Q: The target is L-threonylcarbamoyladenylate synthase from the unclassified Parcubacteria group.

Target sequence: MQILKINSSHPPKSVVHKVVEVLEQGGVIVYPTETAYGLGCDATNPQAVEKIYHIKGRKRGRPLPLIVANARMARQYAIMTPLAEKLAKKFWPGPLTLVLKMKNGVRLHGVKQCTAAIRISSHPVARALSHALGKPLIATSANKSGFSVCYGVFCIKKSLQRAFFKVDLVLDAGKLPKQSPSTIVDAQSEKIEILRQGAVDPRSVKLSEKLRPQLF

Starting minibinder: QENFFGLSNYSPERQRAFLQLMMMMREVLYEDDEDGEDGEDSRLRLNDDQYDELESLLSAFARSGSEEAIQAIKDFLIRHFGDLVESLQ

This is the structural model for those sequences.
């Protein structure tokens, strides 16, 4: 596990390039986000995504959220409904994850039933990496399943200390402030369906008078 | 040279074969949780000696990328978990 210290505010282009080379080779990284440290890889690389499942120590793979660099990349991979566009305009970049139908013919791994969970991260490192890679990043928490979310490298090392597949690179941005997780909204329809209430309240966006389902 | 393990350096056939092997490993090496709920840890079916042997075999594949190294990992799975490997047909 190689550790590289990084400036969260202004990641140097040379460091971003080095990390992108690791990602392009199917590497797995730990990187800072606006919510917690993320464990990630190139979401279009099936071998890299399978390594993520092994690192988390999990037989059954849950769908993994994605970070995209911008709205253009989001539209490249997913169908942005009118609801999704309004939510993105208000809350992206930021801790709102939208569950959307994938476009036909796109290749994404770690997803379920042709849907993807997508956000534009407000963290400069996470955005720079997806932009320079030109592809979505897997963005799951940097811990084994059932372990606490990590906001520092000591926690990450302890959580991931024994695995058949190793994290190739850890981007150490110091101790992150504890944050609520992203809010997750199913935005495939015209109704706001909150799947997880987190850091933002999507109900401030007025779209329709239709009833909202109760969600977990 | 101190390069990261990168499967992209291997042929597409080798990459697909190792992906299938990794998926088999996940099905065979972890126990089902009777509760079946998301977020629960799966228990590993390996004792310490088996864990160390498998780690060594995976390291040998990381160095060589060879079909022989993939077959050695398959043989390990068959030797220790043959019934489960057969049930994944």
């Amino acid at each position: 596990m190689q550790i590289l210290k990084i400036n969260s505010s202004h990641p140097p282009k040379s460091v971003v390039h080095k990390v992108v080379e690791v990602l392009e080779q199917g590497g797995v990284i730990v990187y800072p986000t606006e919510t917690a440290y993320g464990l990630g890889c190139d979401a279009t690389n099936p071998q890299a995504v399978e390594k993520i499942y092994h690192i988390k120590g999990r037989k059954r793979g849950r769908p993994l959220p994605l970070i995209v660099a911008n709205a253009r990349m989001a539209r490249q991979y997913a169908i942005m409904t009118p609801l999704a566009e309004k939510l993105a305009k208000k809350f992206w970049p930021g801790p709102l994850t939208l569950v959307l139908k994938m476009k036909n013919g796109v290749r994404l791994h770690g997803v379920k039933q042709c849907t993807a969970a997508i956000r534009i991260s407000s963290h400069p490192v996470a955005r720079a990496l997806s932009h320079a890679l030109g592809k979505p990043l897997i963005a799951t928490s940097a811990n084994k399943s059932g372990f606490s979310v990590c906001y520092g490298v000591f926690c990450i090392k302890k959580s991931l200390q024994r695995a058949f597949f190793k994290v190739d690179l850890v981007l150490d941005a110091g101790k992150l402030p504890k944050q609520s997780p992203s809010t997750i909204v199913d935005a495939q329809s015209e109704k706001i369906e909150i799947l997880r209430q987190g850091a933002v309240d999507p109900r401030s966006v007025k779209l329709s008078e239709k009833l909202r389902p109760q969600l977990f | 040279q101190e390069n990261f393990f990168g499967l992209s350096n291997y042929s597409p056939e080798r990459q697909r074969a190792f992906l299938q092997l990794m998926m088999m490993m996940r099905e065979v090496l972890y126990e089902d949780d009777e509760d079946g709920e998301d977020g629960e840890d799966s228990r590993l079916r390996l004792n310490d000696d088996q864990y160390d042997e498998l780690e060594s075999l995976l390291s040998a594949f990381a160095r060589s990328g060879s079909e022989e190294a993939i077959q050695a990992i398959k043989d390990f799975l068959i030797r220790h978990f043959g019934d489960l490997v057969e049930s994944l047909q």

All structures and binding effects here come from computation, not measurement.

The first trial makes the substitutions G6Y, D41N and Y51F in the binder. What happens?

A: Predicted affinity rises, making this the best design so far. Without its hydroxyl, Phe51 in the binder's second helix still lies against target Arg162 and Phe164 and also reaches Ala163. A fully nonpolar ring may suit that patch, though the substitutions aren't tested separately. Loop residues Tyr6 and Asn41 make no lasting contact, and binder Glu55 gains a salt bridge to target Lys166.

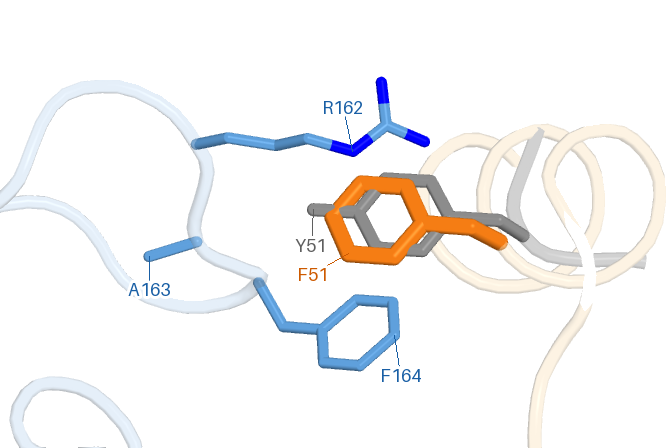
Y51F beside target Arg162, Ala163 and Phe164, with the old side chain gray, the new one orange and target residues blue. Dashes in these pictures mark polar contacts in a single prediction; the text counts only contacts that most of the models share.

Q: What about adding Y6D, R26M, I78T and S87A?

A: Predicted affinity is essentially unchanged, and the set isn't kept. In the binder's first helix, Arg26 forms a salt bridge with target Glu50 and a hydrogen bond to the Lys59 backbone. Met26 loses both but rests against target Tyr53, His54, Arg58 and Lys59, so a long nonpolar chain may compensate. Binder Asp6 touches target Gln25, while positions 78 and 87 lie outside the interface.

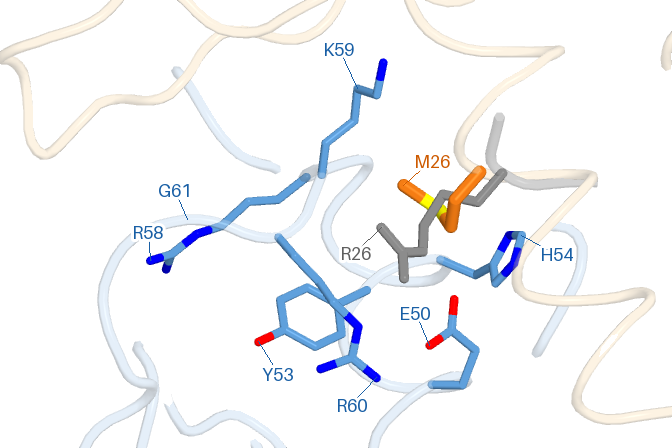
R26M with target Glu50, Tyr53, His54, Arg58 and Lys59.

Q: And E55S, S59Q, A60E and G82P?

A: These are predicted to stabilize the complex and are carried forward. Binder Ser55 gives up the salt bridge to target Lys166 and only grazes Phe164, and the other three make no steady contact. Binder Leu29 now meets target Phe164, which may help, but the contacts don't clearly explain the gain.

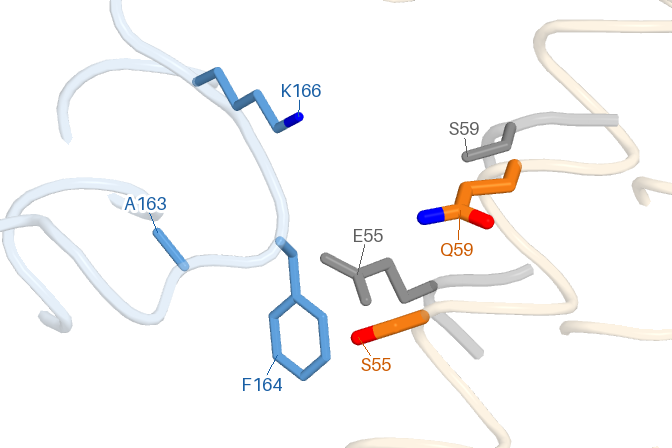
E55S and S59Q near target Ala163, Phe164 and Lys166.

Q: How do F5M, L7Q, E40Y and D52E fare?

A: Predicted affinity falls sharply, and no reliable bound arrangement emerges. In the best design so far, Phe5 lies against target Phe165, Lys166 and Asp168, and Leu7 against Gln47. Binder Glu40 and Asp52 pair with target Arg62 and Arg162, respectively. Losing a ring, a nonpolar side chain or a charge could each matter, as could lengthening the acid at 52.

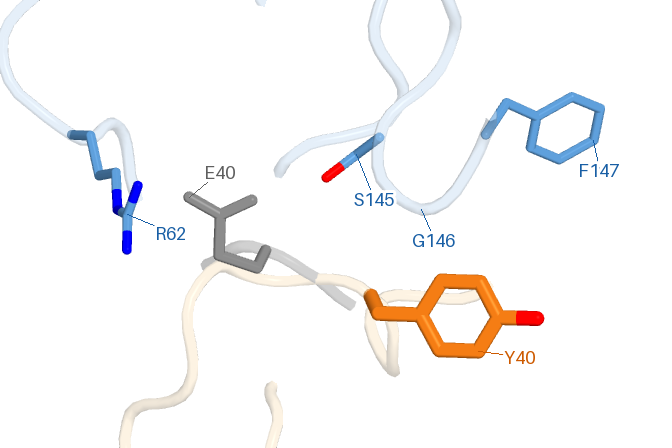
E40Y overlaid on the earlier pose, near target Arg62, Ser145, Gly146 and Phe147.

Q: What do F4I, F5I, R26H and E27P do?

A: They are expected to reduce affinity greatly, leaving the binder's placement uncertain. Binder Phe4 and Phe5 both touch target Phe165, and isoleucine lacks their flat rings. His26 may be too short to reach target Glu50. Binder Glu27 only brushes target Lys59, but proline there could distort the first helix.

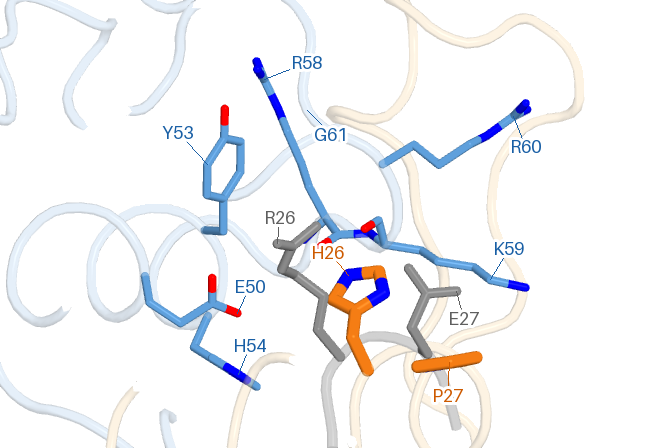
R26H and E27P overlaid on the earlier pose, near target Glu50, Tyr53, Lys59 and Arg60.

Q: Suppose the binder takes R26Y, E40Y and F51S?

A: That is predicted to destabilize the complex severely, with no trustworthy pose. The tyrosines remove the charges that pair with target Glu50 and Arg62, and small, polar Ser51 offers little to cover target Phe164. Since Met26 appears tolerated, any harm from Tyr26 may reflect shape more than charge.

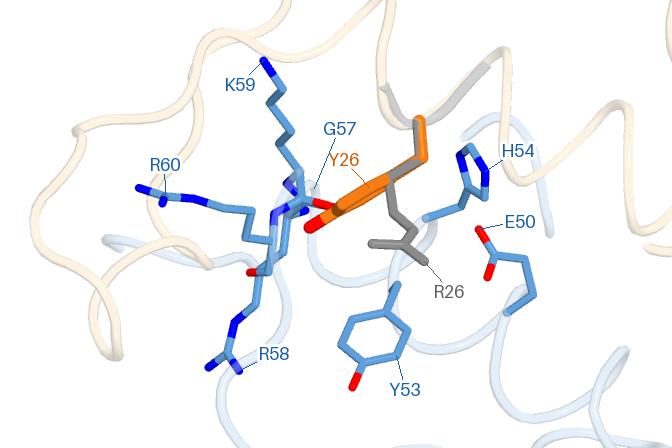
R26Y overlaid on the earlier pose, near target Glu50, Tyr53, His54 and Lys59.

Q: What follows from R16Q, G36D, S56A and K74R?

A: They are expected to enhance affinity, and this becomes the best design so far. Binder Arg16 only skims target Gln47, none of the new residues makes steady contact, and binder Glu40 loses its salt bridge to target Arg62. The contacts don't account for the gain. Alanine might favor the second helix, and the lower net charge might suit the target's basic loop.

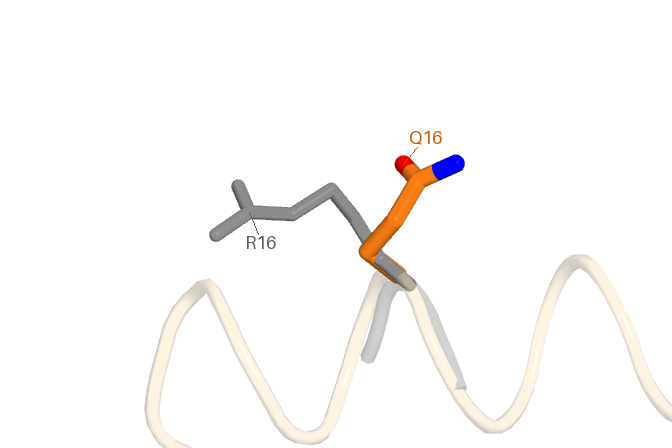
R16Q, with no target residue close enough to be drawn.

Q: And L7H, F18E, M22N and F51T?

A: Predicted affinity falls steeply, and the binder has no dependable pose. Binder Leu7 touches target Gln47, Phe18 and Met22 meet target Phe165, and Phe51 meets Phe164. All become polar or charged, which plausibly strips the nonpolar cover from the target's neighboring rings.

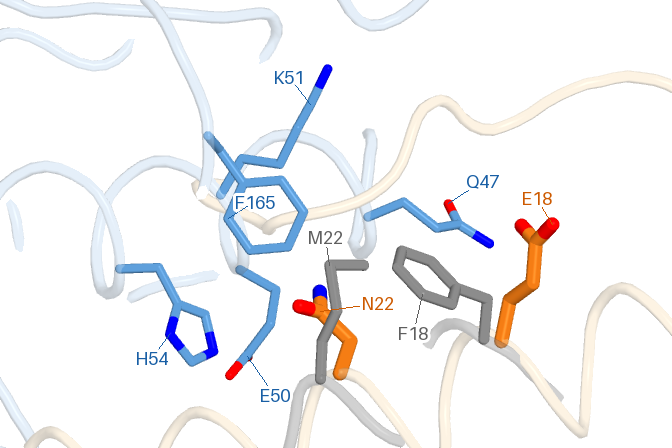
M22N and F18E overlaid on the earlier pose, near target Gln47, Glu50, His54 and Phe165.

Q: What about L19F, E27K, L29Q and F51E?

A: A large fall in affinity is predicted, again without a credible pose. Binder Leu19 fits against target Pro46, Gln47 and Glu50, where a ring may crowd. E27K reverses a charge now paired with target Arg60. Binder Gln29 and Glu51 replace nonpolar contacts with target Phe164. Any of these could contribute.

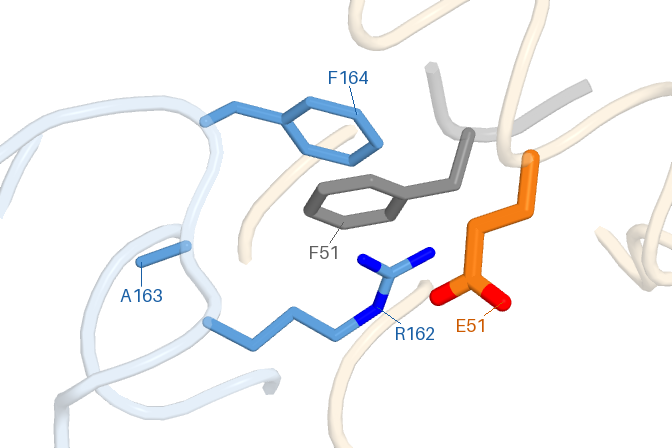
F51E overlaid on the earlier pose, near target Arg162, Ala163 and Phe164.

Q: How does the binder respond to Y6N, R26K, D32I and A62G?

A: The set is predicted to destabilize the complex greatly, and the bound geometry is unresolved. Binder Tyr6 by now rests on target Gln25, Gly27 and Asp168, a span asparagine is unlikely to cover. Lys26 keeps arginine's charge but not its hydrogen-bonding geometry, Ile32 removes an acid beside target Lys59, and Gly62 may loosen the second helix.

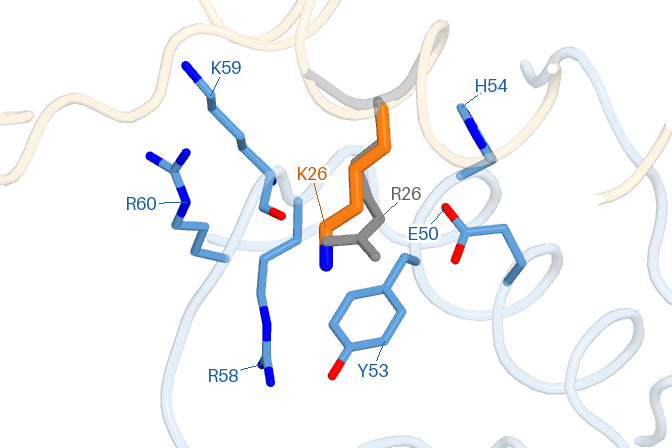
R26K overlaid on the earlier pose, near target Glu50, Tyr53 and Lys59.

Q: And E2D, Y6N, N9G and F51Y?

A: Predicted affinity falls. Binder Asn6 retains only target Gln25, and Tyr51 no longer reaches Ala163. Binder Leu29 leaves target Phe164, and Asp52 loses its salt bridge to Arg162. Positions 2 and 9 make no stable contact, so the changes at 6 and 51 are the likelier causes.

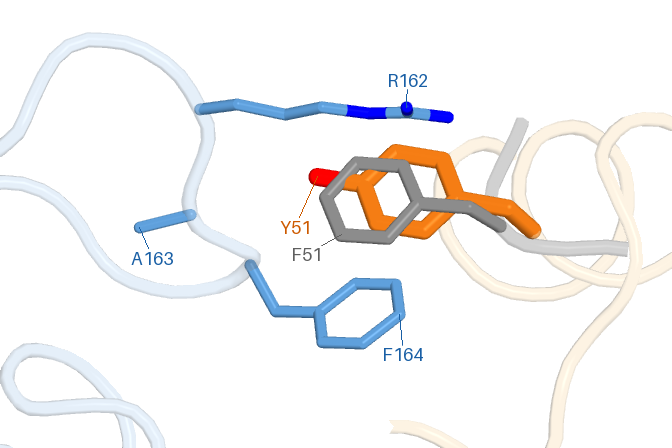
F51Y beside target Arg162, Ala163 and Phe164.

Q: What if F51Y comes with Y6R and Y30V?

A: That is expected to reduce affinity substantially. Binder Arg6 trades tyrosine's broad contact for a hydrogen bond to target Gln25, and Tyr51 again misses Ala163. Binder Tyr30 lies on target Gly57 and Lys59, which the smaller Val30 hardly reaches. Binder Asp38 and Ser42 also lose their bonds to target Arg62 and Lys59, suggesting a looser hold on that loop.

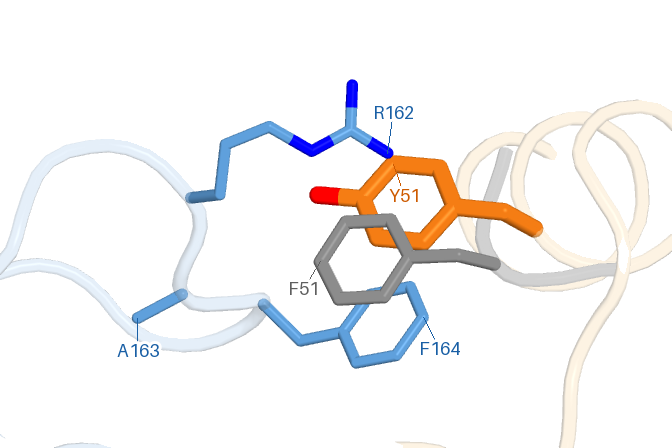
F51Y with target Arg162, Ala163 and Phe164.

Q: How about F4Y, Y6F, E37L and L58A?

A: These are predicted to destabilize the complex. Binder Tyr4 shifts from target Lys166 to Gln2 and Asp168, Phe6 swaps Asp168 for Val22, and Leu37 stays clear of the target. Shortened to alanine, binder residue 58 keeps target Phe164 but loses Phe165. Binder Phe5 and Phe18 also leave that ring, and the arrival of Met25 and Phe61 there apparently doesn't compensate.

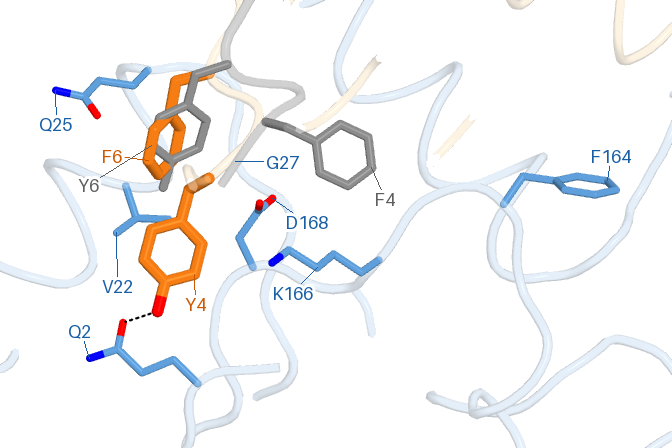
F4Y and Y6F near target Gln2, Val22, Gln25, Lys166 and Asp168.

Q: And N3Y, Y6A and E27A?

A: Predicted affinity falls. Binder Tyr3, like the asparagine it replaces, only skirts the target, and Ala6 scarcely reaches target Gln25. Binder Ala27 loses the salt bridge to target Arg60 and the backbone hydrogen bond to Lys59. Trimming these two side chains probably costs more than the new ring adds.

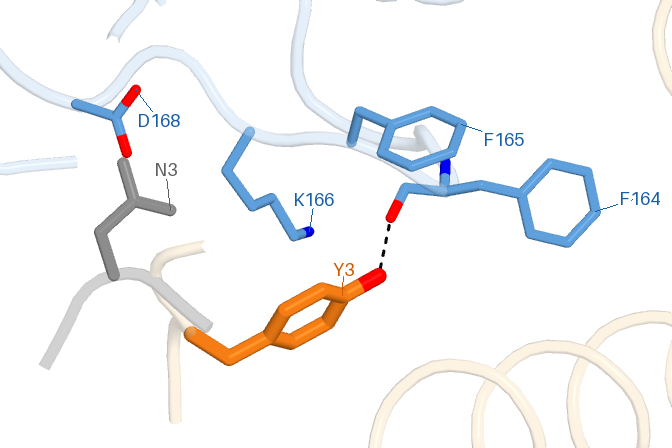
N3Y near target Phe164, Phe165, Lys166 and Asp168.

Q: What do S8A, S42V and D48G do?

A: They are expected to reduce affinity markedly. Binder Ser42 hydrogen-bonds to the backbone of target Lys59, whereas valine has no hydroxyl and sits against target Gly57 and Lys144. Binder Gly48 loses the salt bridge to target Arg162, and Ala8 a faint contact with Gln25. Binder Asp38 and Leu44 also part from target Arg62 and Phe164, so the binder's long loop seems to shift.

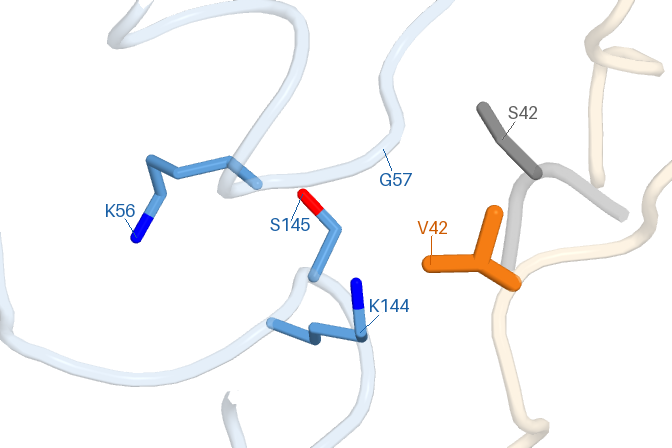
S42V, with the old binder overlaid on the new pose, near target Lys56, Gly57, Lys144 and Ser145.

Q: Which design is best overall?

A: The one that combines G6Y, D41N and Y51F with E55S, S59Q, A60E and G82P, then R16Q, G36D, S56A and K74R. Its predicted affinity is far above the starting design's, and its interface is modelled with confidence.

Its sequence: QENFFYLSNYSPERQQAFLQLMMMMREVLYEDDEDDEDGENSRLRLNDDQFDELSALLQEFARSGSEEAIQAIRDFLIRHFPDLVESLQ

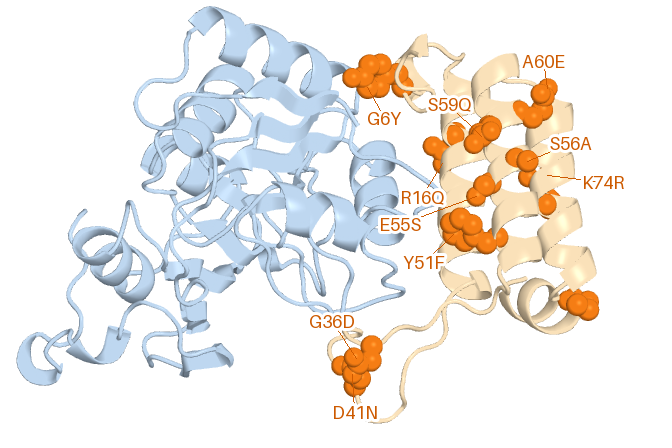
The whole final complex, with the target pale blue, the binder pale orange and side chains that differ from the start as orange spheres.

Q: What does this target want from a binder?

A: The predictions favor nonpolar cover for target Phe164 and Phe165, supplied by binder Phe5, Phe18, Met22, Leu29, Leu44, Leu46, Phe51, Leu54 and Leu58. Phenylalanine appears to suit position 51 better than tyrosine. Binder Tyr6 and Tyr30 add broad contacts at target Gln25 and Lys59.

Around this core, they favor acids facing the target's arginines: Glu27 for Arg60, Asp38 for Arg62, Glu40 for Arg58, and Asp48 and Asp52 for Arg162. Position 42 seems to need a small hydrogen-bond donor, and position 26 a long side chain, with arginine retained and methionine apparently tolerated.

They disfavor making the core smaller or more polar, removing or reversing those acids, and putting proline in the first helix. Because the substitutions come in groups, each single-position preference remains an inference.